The target was a lipoyl-binding domain-containing protein from Rikenellaceae, or possibly one domain of it. Its site was a surface of strands and adjoining loops, to which an antibody Fv was fitted. All structures and binding outcomes described here were computed rather than measured.

Target sequence: MAEKQYDILETMHGCFQTTFSKKHLARKPWEPENPNHIKSNIPGTIVEVCVKEGQQVKAGDILIVFKAMKMNNNIRAAKDGKVLKIDVKEGDNVPNHTVMIEME

Starting Fv: VH: QVQLVQSGAEVKKPGASVKVSCKASGYTFSNYLIHWVRQAPGQGLEWMGTILPILGTTNYAQKFQGRVSMTRDTSTSTVYMELSSLRYEDTAVYYCARNDAYYKGNVLIDTSIKLDYWGQGTLVTVSS VL: QSVLTQPASVSGSPGQSITISCTGTSSDVGRFDYVSWYQQHPGKAPKLMIYEVSKRASGVSSRFSGSKSGNTASLTISGLQAEDEADYYCFSEGSNSNFVFGGGTKLTVL

The predicted pose of the binder on its target:
Amino acid sequence: MAEKQYDILETMHGCFQTTFSKKHLARKPWEPENPNHIKSNIPGTIVEVCVKEGQQVKAGDILIVFKAMKMNNNIRAAKDGKVLKIDVKEGDNVPNHTVMIEME
Amino acid sequence: QVQLVQSGAEVKKPGASVKVSCKASGYTFSNYLIHWVRQAPGQGLEWMGTILPILGTTNYAQKFQGRVSMTRDTSTSTVYMELSSLRYEDTAVYYCARNDAYYKGNVLIDTSIKLDYWGQGTLVTVSS
Amino acid sequence: QSVLTQPASVSGSPGQSITISCTGTSSDVGRFDYVSWYQQHPGKAPKLMIYEVSKRASGVSSRFSGSKSGNTASLTISGLQAEDEADYYCFSEGSNSNFVFGGGTKLTVL
Repeated sequence: MAEKQYDILETMHGCFQTTFSKKHLARKPWEPENPNHIKSNIPGTIVEVCVKEGQQVKAGDILIVFKAMKMNNNIRAAKDGKVLKIDVKEGDNVPNHTVMIEME
Repeated sequence: QVQLVQSGAEVKKPGASVKVSCKASGYTFSNYLIHWVRQAPGQGLEWMGTILPILGTTNYAQKFQGRVSMTRDTSTSTVYMELSSLRYEDTAVYYCARNDAYYKGNVLIDTSIKLDYWGQGTLVTVSS
Repeated sequence: QSVLTQPASVSGSPGQSITISCTGTSSDVGRFDYVSWYQQHPGKAPKLMIYEVSKRASGVSSRFSGSKSGNTASLTISGLQAEDEADYYCFSEGSNSNFVFGGGTKLTVL
């Protein structure tokens, strides 16, 4: 199936589109990133949700412990703020680009 | 190579302030946390706080709230720690150290907490 | 505010193994696998030896190993050498992004 992906390596100077349809070529329109949404950057598992809705956090506070590729990762607040909504729970398997926490 | 080079020793009187600098090189300065740690003569290591240079956001140990200010200058890859209302007990060697916590996507991400590179230390002596 | 508890001193003879303990609480050492260990020779900055409880920092001898059980982390030095004589500190994160060092352990090689 790699050859149907767009023959990227061999023909990057030109487009190879004989096997594509509008459906396969449709990408989501560009949308601005919501700076208050904290999203997963890779697929993984929520090990722990370390905050509650309405909680005031300081820069450096752990928000979520996230397991990806057999490693726990701390997802920390980069600045002070208030947790508006938590969109995940412990044990959830989340795909990439999943909104996990909405900050105020 | 990653390197943290601190400003030279200082002698201050009680009640004064001191500002210690820590210049970083060999890595993407803005994206990694810097910790400040001090050590009084004959004593152990004491954590003072952190700064994330890209945002200038800080987190201070409770003991130092109100007396410590950590700032940075991204154009010179330098962080600063200022301690005010100095007392004799503030006589110590002050260290900066890099944490490998990394800023991406509006959050800090780390897989470990480790202070992998340290400055050489700055002796601050508070005496009359 | 809290300090991780380490013995004030330990000693051993060349070639022996010694272990330095670091006891915290369920809110720090017992909660996270983020304990690190630092070696400090007199007049010098601390040097990272162990991170994530048991991972050796780059260039650190395999004679150094770390472990954790419950609220206590341990640093073990096997094949003790004169150059291992130094102060050793554990370091951990606690709640609310506070960080804390242990009180330090002076290792003497006899």

The prefixes H: and L: mark the binder's heavy and light chains, and unprefixed residues belong to the target. Numbering is sequential along each chain, with no antibody scheme applied. Each round modified the best design so far, and substitutions were kept only when the variant improved on it.

In round 1, H:L52A with H:D110N appeared, by prediction, to compromise binding severely. H:L52 in CDR-H2 had only grazed A78, but H:D110 in CDR-H3 had formed a salt bridge with R76 and hydrogen bonds with N74, including a backbone pairing. The variant could not be placed reliably on the target. Asparagine lacks the charge for a salt bridge, a plausible cause, although the smaller alanine may have contributed.

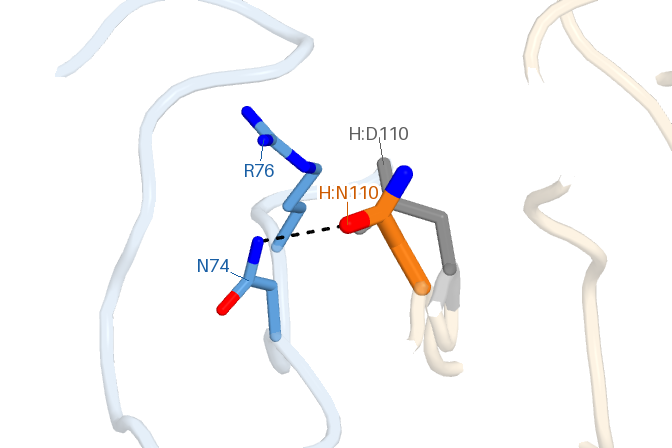
H:D110N beside target N74 and R76, with the old side chain gray, the new one orange and target residues blue. Each close-up shows one of several predicted models, with close polar atoms joined by dashes; the description keeps to bonds found in a majority of the models.

Round 2 combined H:L55M, H:N106H and L:R31K, and the net prediction was much poorer binding. Originally, H:L55 rested against A78, H:N106 hydrogen-bonded to the P35 backbone, and L:R31 in CDR-L1 formed a salt bridge with E48. No dependable pose emerged. Lysine retains the charge with a shorter reach and histidine is bulkier than asparagine, so either polar contact may have suffered.

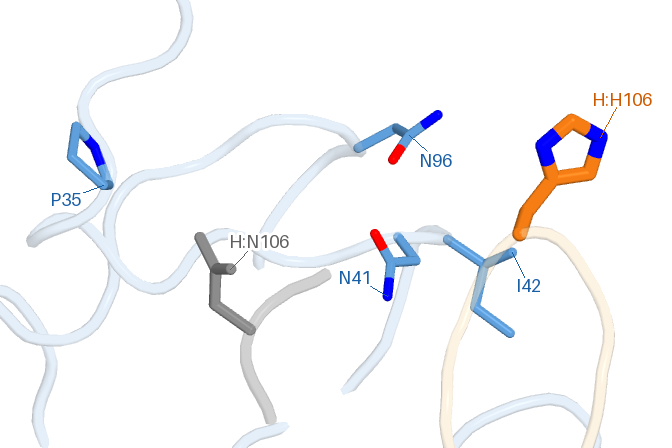
H:N106H, laid onto the earlier design's pose, near target P35, N41 and I42.

When the H:L52Y, H:L55I and L:R31N variant of round 3 was set against the starting design, its computed binding was far inferior. Its position on the target was uncertain. Asparagine could not have maintained the salt bridge to E48, and a tyrosine ring and a β-branched isoleucine may have fitted poorly where the leucines had approached A78.

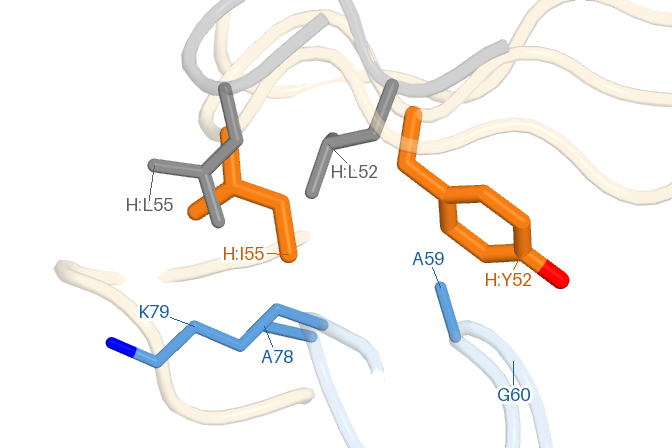
H:L55I and H:L52Y, laid onto the earlier pose, near target A59, G60, A78 and K79.

The main finding for H:T57S with L:E93D, in round 4, was a greatly weakened predicted interaction. H:T57 in CDR-H2 had hydrogen-bonded to the A78 backbone and lain against K79, while L:E93 in CDR-L3 had formed a salt bridge with R76. Both substitutions preserved the functional group while removing a carbon. Aspartate may have reached R76 less easily, but there was no reliable pose in which to check.

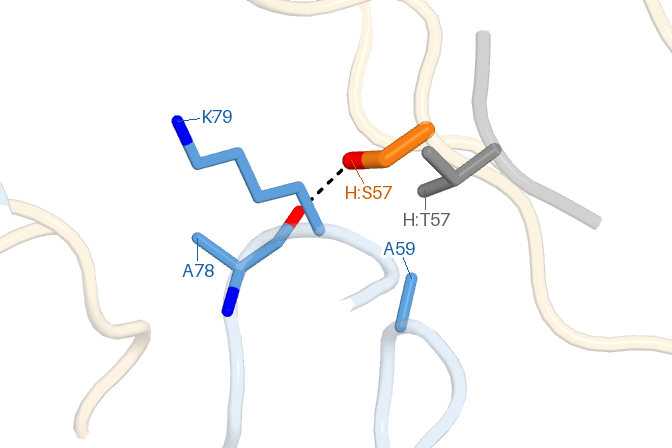
H:T57S beside target A59, A78 and K79.

According to the calculations for round 5, H:T58D, L:R31F and L:S97G together appeared to impair binding sharply. H:T58 had made no persistent contact, whereas L:S97 in CDR-L3 had hydrogen-bonded to the G60 and D61 backbone and to the D61 side chain. The variant found no convincing placement. Losing both the serine hydroxyl and the positive charge facing E48 offered a likely explanation.

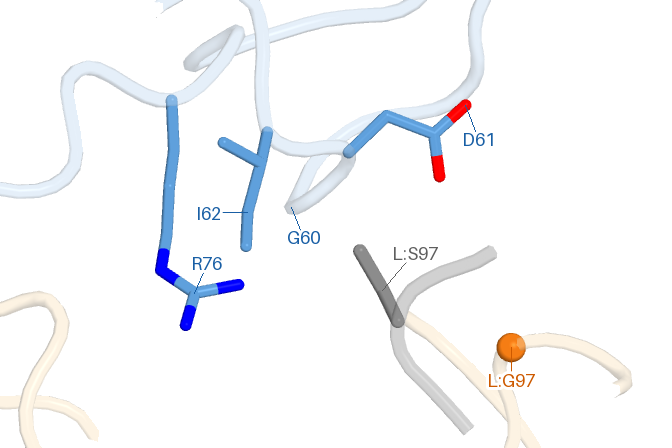
L:S97G, laid onto the earlier pose, near target G60, D61, I62 and R76.

For H:G105D, H:L108I and L:S95K in round 6, the result was greatly improved predicted binding, and all three were carried forward. In CDR-H3, H:I108 kept leucine's backbone hydrogen bond and packing with R76 and also reached A78. H:D105 brushed N41, where glycine had made no steady contact, while position L:95 stayed off the target. Elsewhere, L:F32 gained contact with V65, and H:D110 lost a hydrogen bond to N74 but kept their backbone pairing. Isoleucine favors extended backbones and may have suited pairing with the target strand, although its effect was not isolated.

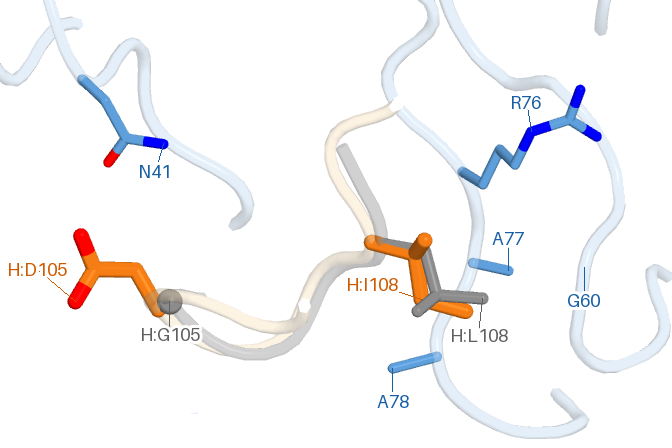
H:L108I and H:G105D with target N41, R76, A77 and A78.

Round 7 compared H:N59W, H:D105L and H:I108D with this new best design, and modelled binding proved far inferior. H:N59 had lightly touched K58 and A59, and H:D105 had only skimmed N41, leaving H:I108 as the most engaged of the three. No trustworthy pose resulted. Partly burying a carboxylate where isoleucine had packed may have been costly even beside R76, as may accommodating the large tryptophan.

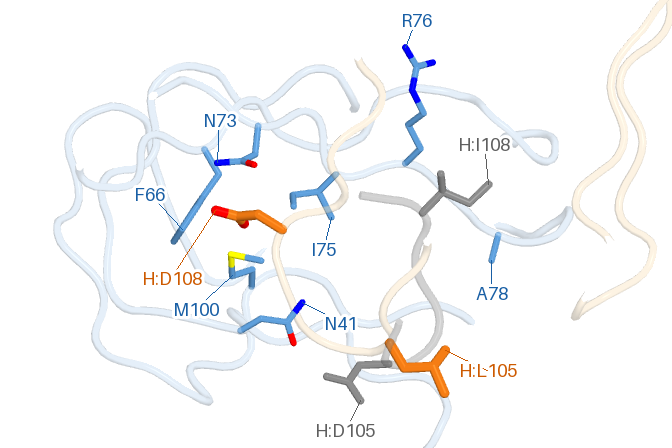
H:I108D and H:D105L, laid onto the earlier pose, near target N41, I75, R76 and A78.

The central point about H:N106T, the reversion H:I108L and L:N96D in round 8 was that they markedly weakened the computed interaction. Threonine lay against P35 without asparagine's hydrogen bond to its backbone, while leucine retained the contacts with R76 and A78. L:D96 made a backbone hydrogen bond with K58, previously only grazed, and H:D110 regained its bond to N74. These mixed changes did not readily explain so large a decline.

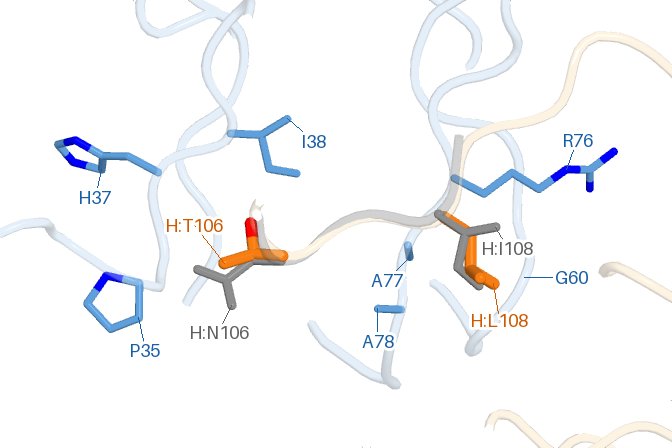
H:I108L and H:N106T with target P35, I38, R76 and A78.

As modelled in round 9, H:D110G with L:S97G appeared to compromise binding. The glycines kept backbone hydrogen bonds with N74 and D61, respectively, but the heavy-chain salt bridge to R76 and serine's other hydrogen bonds disappeared. L:Y34 gained contact with I62 as L:F32 lost V65. Backbone contacts alone seemed insufficient at one or both substituted positions.

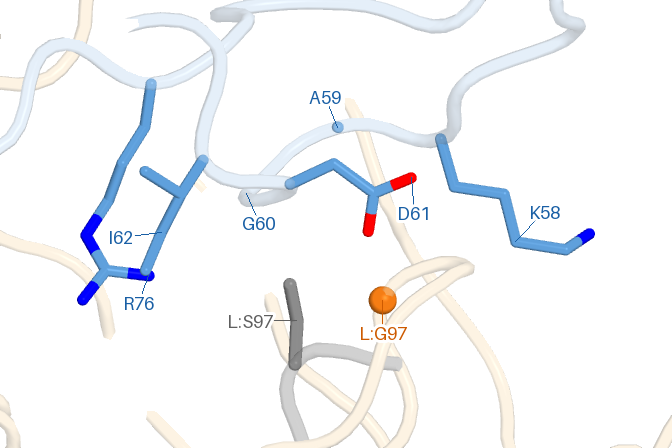
L:S97G beside target G60, D61, I62 and R76.

The verdict on H:I108D with L:S97H in round 10 was much poorer predicted binding. As with the earlier aspartate at H:108, the complex could not be modelled with confidence. This was consistent with a need for nonpolar packing against R76 and A78, though histidine may also have been too large to reproduce serine's hydrogen bonds at G60 and D61.

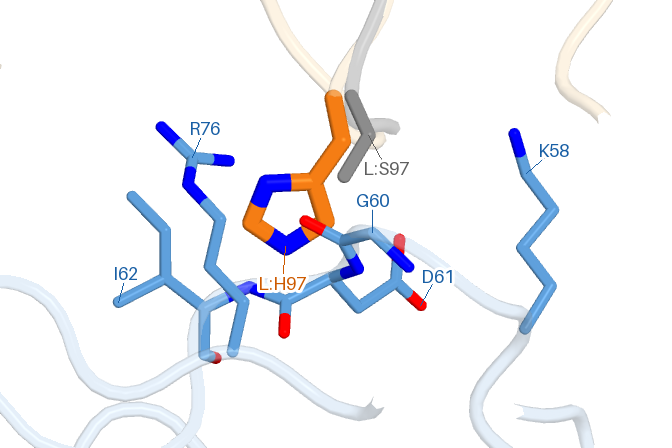
L:S97H, laid onto the earlier pose, near target K58, G60, D61 and I62.

In round 11, the H:N99S and L:K55V variant was set against the best design so far, and its computed binding was far superior. Both substitutions were retained. Neither residue at H:99, at the base of CDR-H3, contacted the target steadily, and valine in CDR-L2 gave up lysine's glancing contact with M71. The contacts did not explain the gain, although an indirect effect on loop conformation was possible.

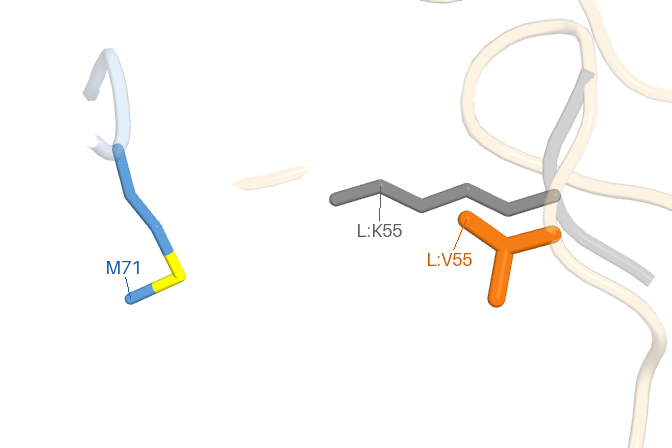
L:K55V with target M71.

What emerged for H:T57S, H:K104Q and H:K114Y in round 12 was a stronger predicted interaction, and all three were kept. Serine preserved threonine's contacts with A78 and K79. In CDR-H3, glutamine grazed N41 as lysine had, and position H:114 remained without steady contact. New packing appeared elsewhere, between H:L52 and A78, H:D110 and N74, and H:I113 and R76, while L:F32 lost I62. The heavy chain may thus have settled more closely. Tolerance of H:T57S here also pointed to L:E93D as the likelier liability in round 4.

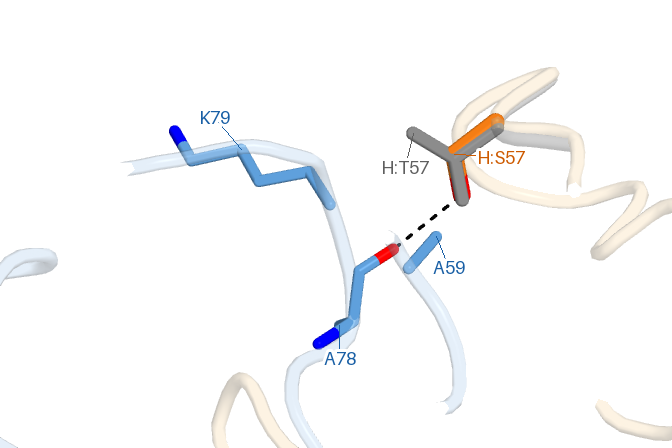
H:T57S near target A59, A78 and K79, with the old binder laid onto the new pose.

By the predictions for round 13, H:N106L, H:V107L and L:S97G appeared to damage binding heavily. The CDR-H3 leucines kept their predecessors' packing partners, P35 for H:106 and I38 and I75 for H:107. Glycine, however, lost serine's hydrogen bond and scarcely met D61. That was the clearest change, although the leucines could have fitted less well against the same neighbors.

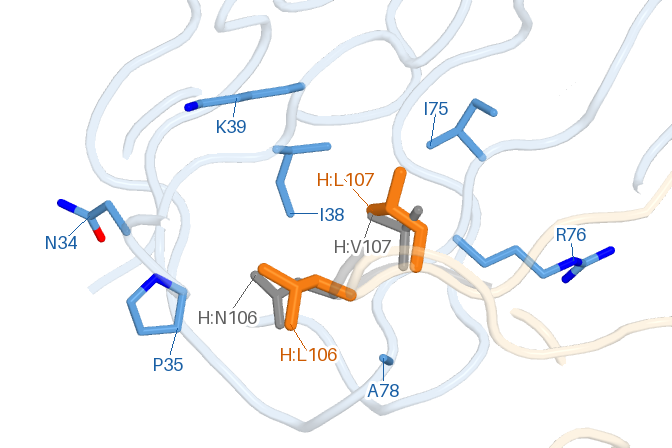
H:V107L and H:N106L with target P35, I38, I75 and R76.

For H:D100E, H:I108V and L:E93D in round 14, the computed outcome was much poorer binding. Position H:100 made no steady contact before or after, valine kept the contacts with R76 and A78, and L:D93 still formed the salt bridge to R76. The pose shifted, however, suggesting that the shorter side chains may have held their partners at the expense of the wider fit.

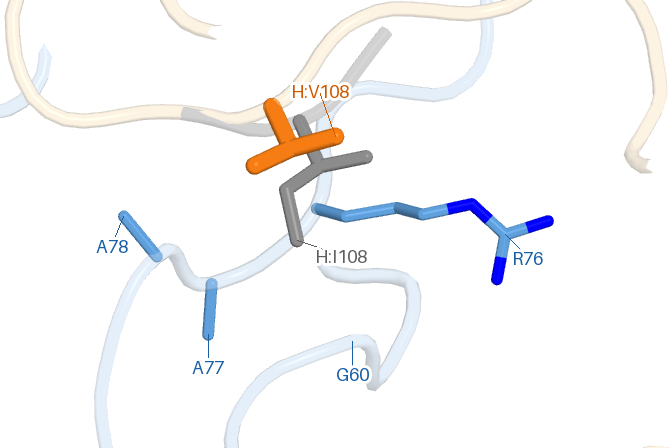
H:I108V beside target G60, R76, A77 and A78.

Round 15 set H:Y32K, H:S112L and L:S58R against the best design so far, and predicted binding was inferior. Positions H:32 in CDR-H1 and L:58 in CDR-L2 lacked persistent contacts in either form, and H:112 in CDR-H3 only brushed N74 in both. The contacts offered no explanation for the decline.

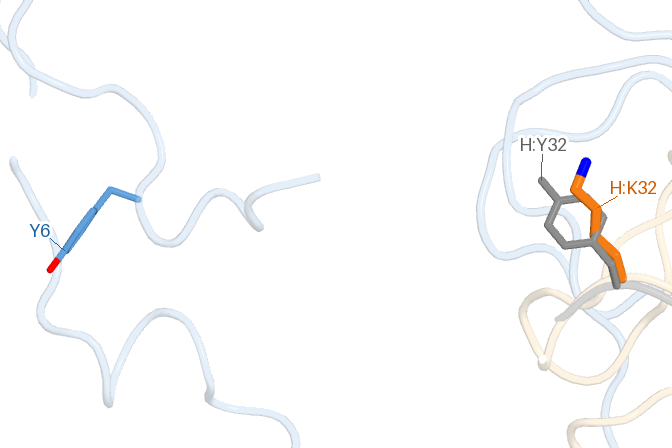
H:Y32K with target Y6.

The best design overall came from round 12. It carried H:T57S, H:N99S, H:K104Q, H:G105D, H:L108I, H:K114Y, L:K55V and L:S95K, had a confidently modelled interface, and was predicted to bind far better than the starting Fv.

Final Fv: VH: QVQLVQSGAEVKKPGASVKVSCKASGYTFSNYLIHWVRQAPGQGLEWMGTILPILGSTNYAQKFQGRVSMTRDTSTSTVYMELSSLRYEDTAVYYCARSDAYYQDNVIIDTSIYLDYWGQGTLVTVSS VL: QSVLTQPASVSGSPGQSITISCTGTSSDVGRFDYVSWYQQHPGKAPKLMIYEVSVRASGVSSRFSGSKSGNTASLTISGLQAEDEADYYCFSEGKNSNFVFGGGTKLTVL

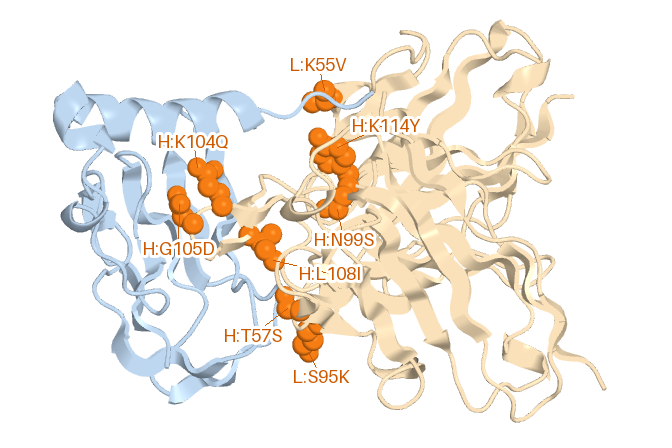
The whole final complex, with the target pale blue, the binder pale orange and side chains that differ from the start as orange spheres.

Overall, the predictions favored a CDR-H3 that paired its backbone with N74 and R76 through H:110 and H:108. They favored surrounding R76 with acidic and nonpolar groups: aspartate at H:110, glutamate at L:93, and isoleucine at H:108 and H:113. Further packing in the final model came from H:V107 against I38 and I75, H:N106 against P35, H:T111 against M71, H:Y102 against target residue L9, and H:L52, H:L55 and H:Y103 around A78. Small polar side chains suited the target's loops, with L:S97 bonding to D61, H:S57 to the A78 backbone, H:N59 to K58 and A59, and H:D105 to N41, while L:R31 paired with E48.

The predictions disfavored variants that removed the charge at H:110, shortened L:E93, placed aspartate at H:108, or replaced L:R31, L:S97 or H:N106. Because every round combined substitutions, these preferences remained inferences about individual positions. Even conservative changes to established contacts often accompanied predicted losses, whereas the favored variants preserved the chemistry of those contacts and mostly altered residues at or beyond the edge of the interface.